Shaping a nanobody against a winged-helix domain

The target is a Ribonuclease R winged-helix domain-containing protein from Paraburkholderia, and the sequence used here may be just one domain of it.

Target sequence: MKRDQDLLWGILAVLEASEKGDENDDSIAAALGKTHPDVSFEAIRHHLLLLDDRGLAVQHGAGNWRITDIGHNAVASNPAHVTHMHTRLNQ

Starting binder, a nanobody of 116 residues: QVQLQESGGGLVQAGGSLRLSCVASGRSISGDVMVWFRQAPGKERKFVAAILGTATRYAESVKGRFTISRDNAKNTVHLQMNSLKPEDTAVYYCHSVDLSTWRDYWGKGTQVTVSS

The two are predicted to dock like this:
């Protein structure tokens, strides 16, 4: 499965926007359907694992994910990649 | 070319301490996620610790014993390992993630051996 940079940033944006701090797989996929309508659930799971490997996201139980402090700093340091996604997710 | 060079590994008795260093050349790591991984023989590579800016994250098995830090002026990341246990025995790898491209860079690893 090829690495998709926009999908990596999109996932981080969804997780950061979470009011509860957690998002399940289905909620992440639904939110990303607004910006990545052709992306598969398998691709989303793969990119969540890539973020986990790097310490930017962490899995809490089956299918539940949250952003880490590392992930928050990545977003804060790269606002251009994420601002577009936040606008779409809130609309 | 981008290179990561680990140092500071060795043989230490249980309860002892080691300080690993990873010096980067070819690019600045100040904006990267810097990660330490470890791999015991015959096992999968495992996350140990990560740092970006002032934010840190640790594997549960090392919390309170290991500390990751960075010195951006020296383009270096460190792993201070205290209260070492035999299960900490592994090759420790330095890893950087370039957030502008999501490119990964890996060091060659440094052996840490903790004897009982």
């Amino acid at each position: 499965m090829k690495r998709d940079q926009d999908l990596l940033w999109g996932i981080l944006a969804v997780l950061e926007a979470s009011e509860k701090g957690d998002e399940n797989d289905d909620s992440i996929a639904a939110a990303l359907g607004k910006t990545h309508p052709d992306v598969s659930f398998e691709a989303i799971r793969h990119h969540l694992l890539l973020l986990d490997d790097r310490g930017l996201a962490v899995q809490h139980g089956a299918g539940n994910w949250r952003i880490t402090d590392i992930g928050h700093n990545a977003v804060a340091s790269n606002p251009a990649h994420v601002t577009h996604m936040h606008t779409r997710l809130n609309q | 070319q981008v290179q990561l060079q680990e140092s500071g590994g060795g043989l230490v008795q249980a309860g002892g301490s080691l300080r690993l260093s990873c010096v980067a050349s070819g690019r600045s790591i100040s904006g990267d996620v810097m990660v330490w991984f470890r791999q015991a023989p015959g096992k999968e590579r495992k996350f140990v610790a990560a740092i970006l800016g002032t934010a840190t994250r640790y594997a549960e098995s090392v919390k309170g014993r290991f500390t990751i830090s960075r010195d951006n002026a020296k383009n270096t990341v460190h792993l201070q390992m205290n209260s070492l246990k035999p299960e900490d025995t592994a090759v420790y790898y330095c890893h950087s993630v370039d957030l502008s491209t999501w490119r990964d860079y890996w060091g060659k690893g440094t052996q840490v051996t903790v004897s009982s």

The site on the target is mostly helical. It takes in Gln5, Leu8, Trp9 and Leu12 near the N-terminus, a middle stretch around Leu51 and Arg54, and a later one from Asp69 to His81, with loop residues such as Arg3, Gly55, Leu56 and Thr68 alongside. Numbering runs sequentially along each chain and follows no antibody scheme.

Every structure here is computed rather than measured, and every change in binding reflects how a predictive model judges the variant's interface. Each trial makes one or more swaps in the current lead, the best binder so far.

1. Does V33M make the nanobody bind more tightly or more loosely than the starting design? Far more loosely, the prediction says. The binder's Val33, in CDR1, rests against the target's Ile70, and with methionine there the model finds no convincing way to seat the nanobody. Both side chains are hydrophobic, so the likely trouble is methionine's extra length. Valine stays.

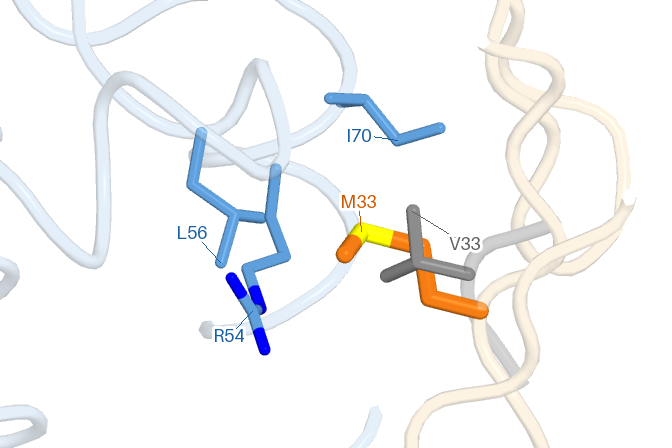
V33M beside the target's Arg54, Leu56 and Ile70, with the old side chain in gray, the new one in orange and target residues in blue. The close-ups each come from a single predicted structure, whose polar contacts are dashed; only those that persist from model to model count as bonds in the text.

2. Does T101S enhance affinity over the current lead? No, predicted affinity is comparable. The binder's Thr101, in CDR3, makes a backbone hydrogen bond to the target's Gln5, and serine makes the same bond. The methyl group that distinguishes the two appears to matter little, and the current lead is unchanged.

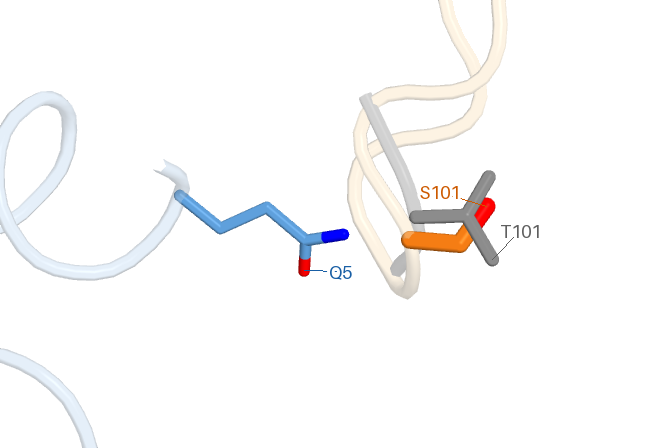
T101S with the target's Gln5.

3. Is D98E predicted to strengthen or weaken binding? To strengthen it. Neither aspartate nor glutamate at this CDR3 position keeps a steady contact with the target, so the contacts do not explain the gain. The swap preserves the negative charge and lengthens the side chain by one carbon. Glu98 is carried forward in the current lead.

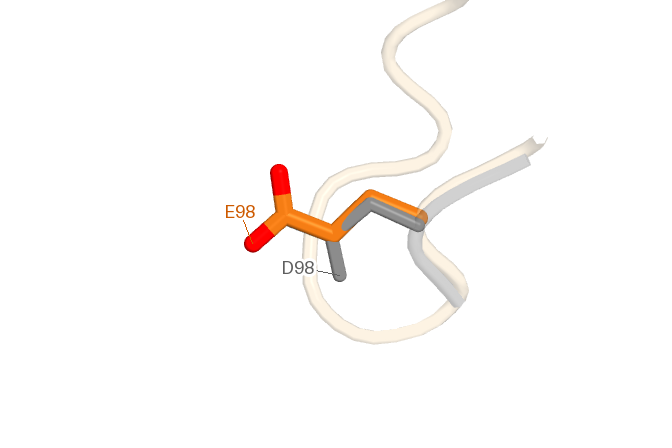
D98E, with no target residue near enough to be drawn.

4. What does A55S/R57Y/W102I do to the strength of the complex? It weakens the modelled complex greatly. In the binder's CDR2, Ala55 lies against the target's Asp69 and Ile70, and Arg57 against its Gly55, Val58 and Thr68. In CDR3, Trp102 nestles among the target's Gln5, Leu8, Trp9, Leu12, Leu51 and Leu56. The variant cannot be placed reliably. Isoleucine probably underfills that largely hydrophobic pocket, but any of the swaps could contribute, and none is kept.

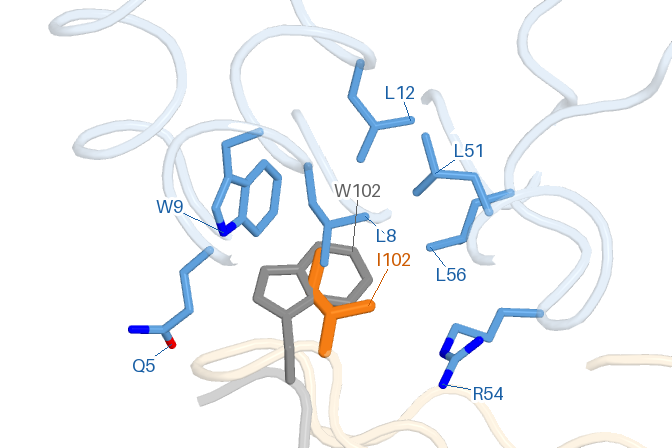
W102I among the target's Gln5, Leu8, Trp9, Leu12, Leu51, Arg54 and Leu56.

5. How about L52S: good idea or bad idea for binding? A bad one, as predicted binding drops. The binder's Leu52, in CDR2, spans the target's Ile70, Asn73 and Ala74 and makes a backbone hydrogen bond to Asn73. Serine keeps that bond and the Ile70 contact, and even adds a hydrogen bond to Asn73, but gives up the other packing. The polar gain apparently cannot repay the lost nonpolar surface, so leucine remains.

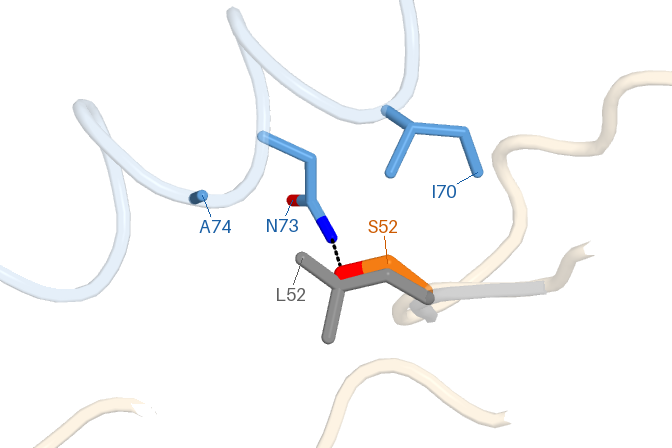
L52S with the target's Ile70, Asn73 and Ala74.

6. Would you expect V33Q/A55Y/W102L to bind more tightly or more loosely than the current lead? Much more loosely, by the model's estimate. The binder's Val33 and Ala55 both meet the target's Ile70, while its Trp102 occupies the leucine-lined pocket, and after the swaps no dependable bound arrangement emerges. Crowding around Ile70 and a poorly filled pocket are both plausible causes, which this trial cannot separate. All three swaps are dropped.

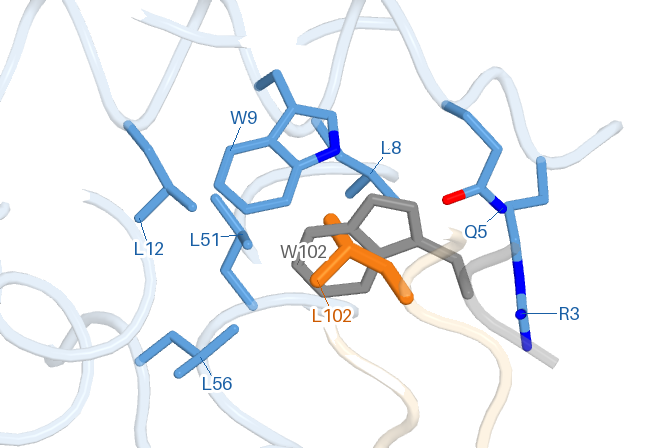
W102L among the target's Arg3, Gln5, Leu8, Trp9, Leu12, Leu51 and Leu56.

7. Does L99Y show enhanced affinity? No, computed affinity is greatly diminished. The binder's Leu99, in CDR3, makes a hydrophobic contact with the target's small Ala74. With tyrosine, the nanobody's position becomes too uncertain to read contacts from. A rigid ring tipped with a hydroxyl may fit poorly where a branched aliphatic chain sits, and the swap is discarded.

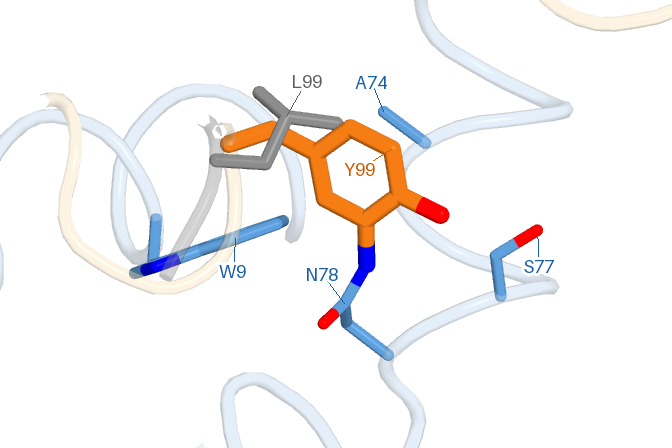
L99Y near the target's Trp9, Ala74, Ser77 and Asn78.

8. Is L99E, at the same position, predicted to strengthen or weaken binding? To weaken it severely. The binder gives up the leucine that meets the target's Ala74, and again the model cannot settle on a complex. Burying a carboxylate on a nonpolar surface is costly. Together with the tyrosine result, this suggests that both the shape and the greasiness of leucine matter, and it stays.

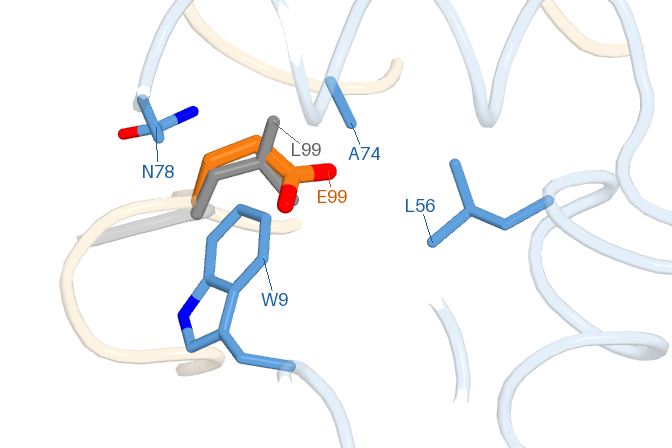
L99E near the target's Trp9, Leu56, Ala74 and Asn78.

9. What does H95F do to the complex? It strengthens the predicted binding. The binder's His95, at the base of CDR3, lies against the target's Arg54, and phenylalanine keeps that contact. Elsewhere, the binder's Trp102 regains a backbone hydrogen bond to the target's Arg3 that it has in the starting design. A phenyl ring may be the better partner for arginine's flat, positively charged end. Phe95 joins Glu98 in the current lead.

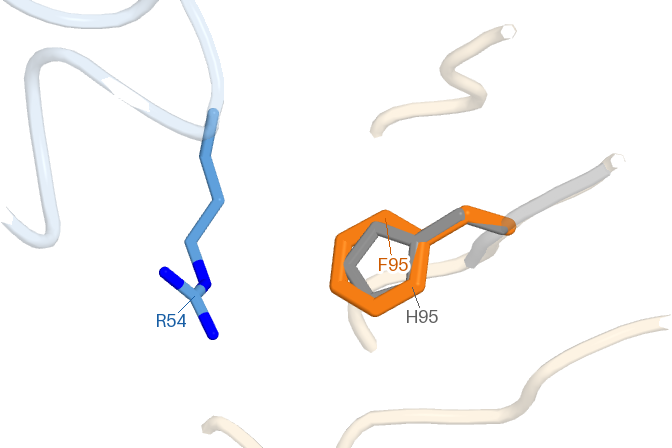
H95F with the target's Arg54.

10. And A50I, good idea or bad? Bad, with a steep fall in expected binding. The binder's Ala50, in CDR2, only grazes the target's Arg54 and Ile70, and the isoleucine variant has no trustworthy placement. Light contact need not mean spare room, and a bulky branched side chain may push the surfaces apart. Alanine is retained.

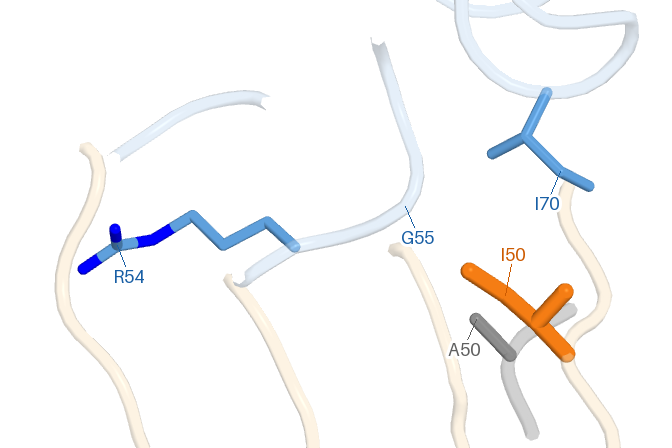
A50I near the target's Arg54, Gly55 and Ile70.

11. Can you tell whether R57N/L99M/D104Q tightens or loosens the nanobody's hold? It is predicted to loosen it greatly. In the current lead, Arg57 lies along the target's Gly55, Val58 and Thr68, Leu99 now reaches the target's Trp9 as well as Ala74, and CDR3's Asp104 forms salt bridges with the target's Arg3 and Arg54. The variant yields no credible complex. Neutral glutamine cannot make those bridges, a reasonable suspect, though its effect is not isolated. The current lead stands.

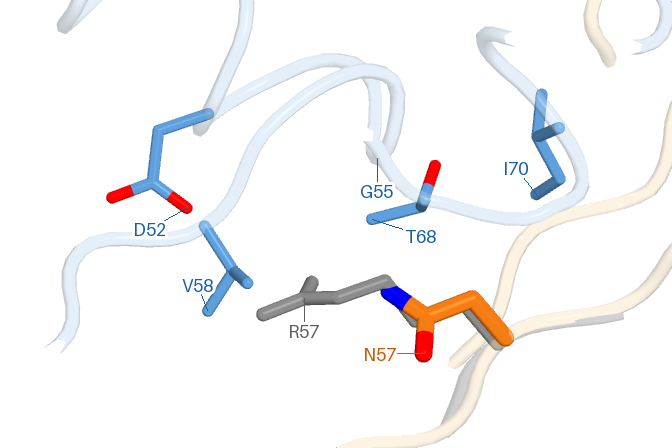
R57N near the target's Asp52, Gly55, Val58, Thr68 and Ile70.

12. Does F95Y enhance affinity over the current lead? No, predicted affinity is diminished. The binder's Phe95 presses against the target's Arg54, whereas tyrosine hydrogen-bonds to it instead, and the binder's Asp104 loses its salt bridge to the target's Arg3. The added hydroxyl may disturb the arrangement around both arginines. Phenylalanine, the least polar of the three rings seen here, is kept.

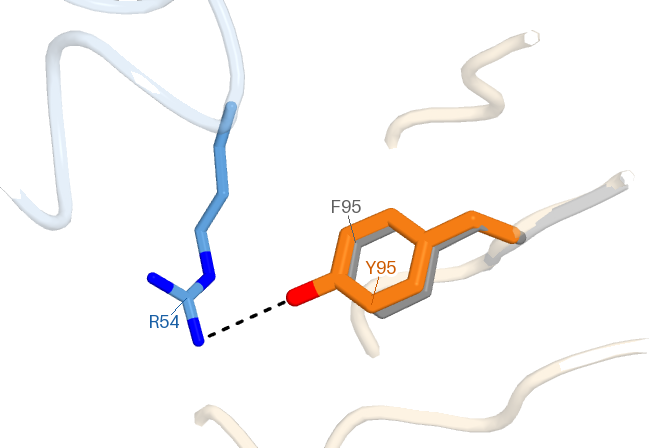
F95Y with the target's Arg54.

13. Is T54D/S100Y/W102L predicted to strengthen or weaken binding? To weaken it by a wide margin. In CDR2, the binder's Asp54 only brushes the target's Asn73, as threonine does. In CDR3, Tyr100 trades serine's faint touch on the target's Gln5 for contact with its Asn78. The binder's Leu102 keeps the backbone bond to the target's Arg3 and still meets Leu8 and Trp9, but loses Gln5, Leu12, Leu51 and Leu56. The binder's Val35, Phe37 and Arg57 gain contacts with the target's Arg54, Asp53 and Asp52 backbone, respectively, without rescuing it. The partly emptied pocket is a likely but unproven cause, and nothing is carried forward.

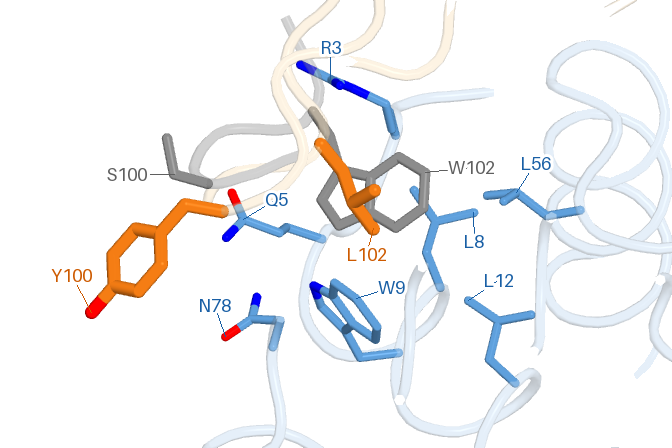
W102L and S100Y with the target's Arg3, Gln5, Leu8, Trp9, Leu12, Leu56 and Asn78.

14. What does S100P do to the strength of the complex? It strengthens it, in the model. Where the binder's Ser100 hardly reaches the target's Gln5, proline sits against the target's Trp9 and His81 and makes a backbone hydrogen bond to Trp9. Proline's ring pairs well with aromatic side chains, and its stiffness may also help hold CDR3 in shape. Pro100 enters the current lead.

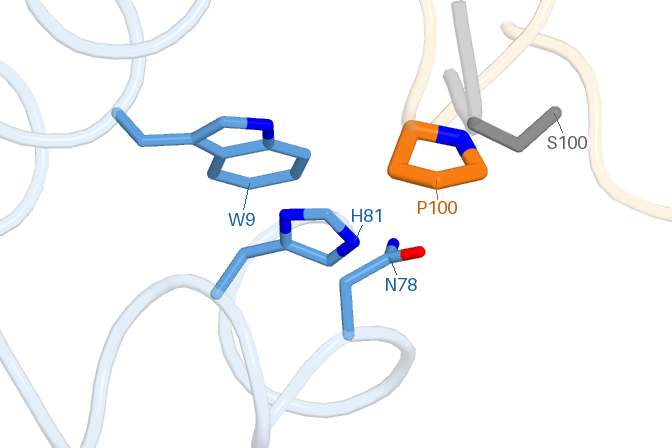
S100P near the target's Trp9, Asn78 and His81.

15. Now T101S again, this time next to a proline: good idea or bad? Neither, really, as predicted binding holds steady. Threonine and serine once more make the same backbone hydrogen bond to the target's Gln5, which supports the view that this position works mainly through its backbone. The binder keeps Thr101.

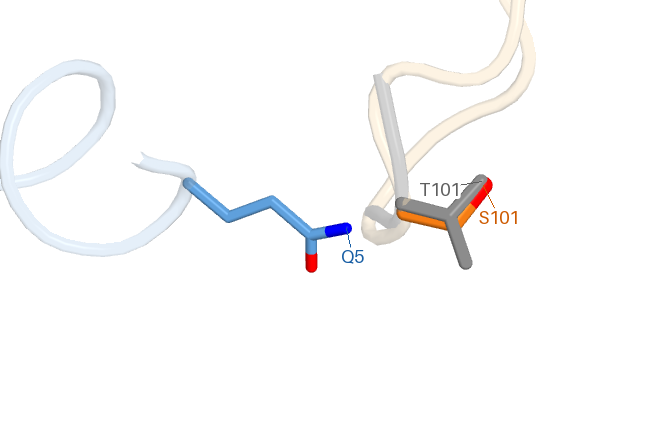
T101S beside the target's Gln5.

16. Does L52T bind more tightly or more loosely than the current lead? Far more loosely, as computed. Threonine keeps leucine's contacts with the target's Ile70 and Asn73, including the backbone bond, but no longer reaches Ala74. A new contact between the binder's Val33 and the target's Leu56 does not compensate. As with serine, a short polar side chain seems ill suited here, though the contacts hardly explain so large a fall. The swap is rejected.

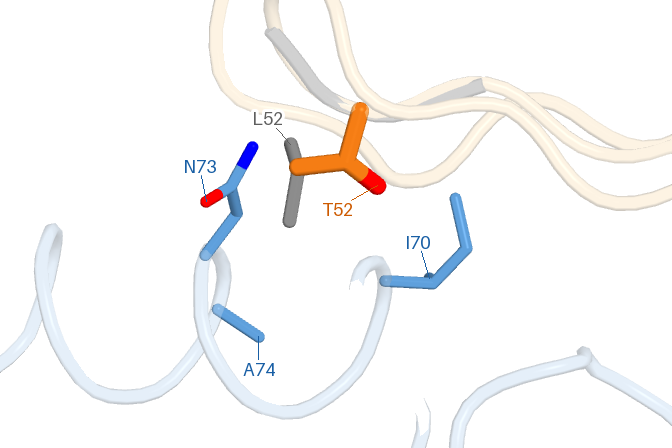
L52T with the target's Ile70, Asn73 and Ala74.

17. Does L52M/R57V/R103D show enhanced affinity? Yes, predicted affinity is enhanced. The binder's Met52 preserves leucine's contacts with the target's Ile70, Asn73 and Ala74, backbone bond included. Its Val57 keeps the target's Thr68 and exchanges Gly55 and Val58 for Ile70. In CDR3, residue 103 only skims the target's Arg3 before and after, though aspartate replaces a like charge with an opposite one. Better hydrophobic fit or friendlier electrostatics could be responsible, and no single swap can be credited. All three are kept.

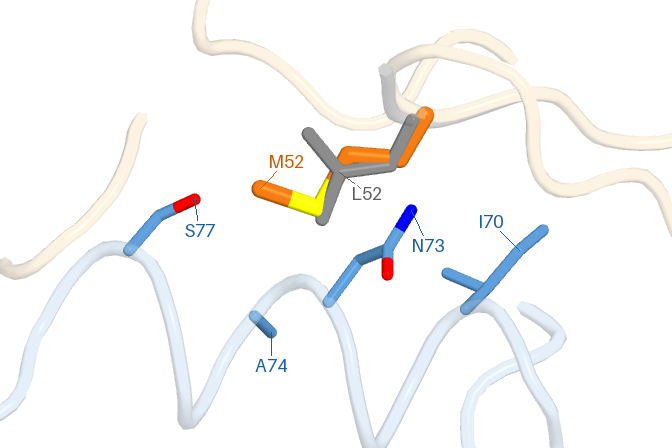
L52M with the target's Ile70, Asn73, Ala74 and Ser77.

18. Is P100R predicted to strengthen or weaken binding? To weaken it. Arginine gives up proline's contacts with the target's Trp9 and His81, along with the backbone bond, leaving only a glancing touch on Gln5. The binder's neighbouring Leu99 also loses the target's Trp9, which fits the idea that proline organizes this part of the loop. Proline stays.

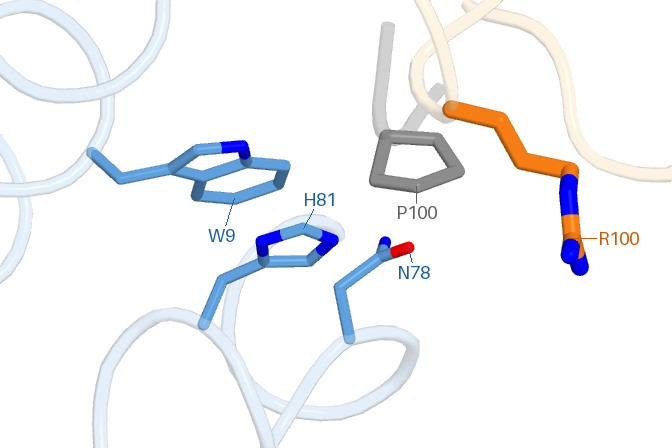
P100R near the target's Trp9, Asn78 and His81.

The best design overall comes from trial 17. It carries L52M/R57V/H95F/D98E/S100P/R103D, has a confidently modelled interface, and is predicted to bind far better than the starting nanobody.

Final sequence: QVQLQESGGGLVQAGGSLRLSCVASGRSISGDVMVWFRQAPGKERKFVAAIMGTATVYAESVKGRFTISRDNAKNTVHLQMNSLKPEDTAVYYCFSVELPTWDDYWGKGTQVTVSS

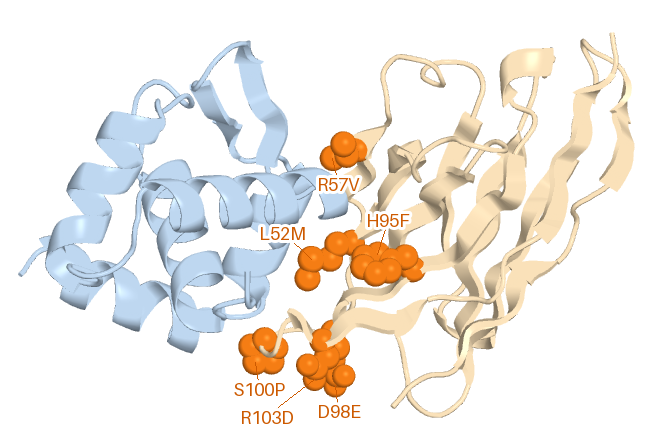
The whole final complex, with the target in pale blue, the binder in pale orange and the side chains that differ from the start as orange spheres.

So what does this target want from a binder? The predictions favor a CDR3 built around Trp102, whose large ring fills the pocket formed by the target's Trp9 and nearby leucines. Every variant that shrinks it fares much worse, although always in company with other swaps. Beside it, they favor the binder's aliphatic Leu99 and rigid Pro100 against the target's Trp9, with threonine or serine equally acceptable at binder position 101. The target's Arg54 is best met by a plain phenyl ring at binder position 95, while the binder's Asp104 pairs with both that arginine and the target's Arg3. Glutamate is preferred to aspartate at binder position 98, for no evident structural reason.

Around the target's Ile70, the predictions favor compact nonpolar binder residues, Val33 and Ala50, accompanied in the best design by Ala55 and Val57. Binder position 52 does best with leucine or methionine, long enough to reach the target's Ala74. The predictions argue against extra bulk at binder positions 33 and 50, short polar side chains at 52, tyrosine or glutamate at 99, arginine at 100, and trading nonpolar packing for a new hydrogen bond at 52 or 95.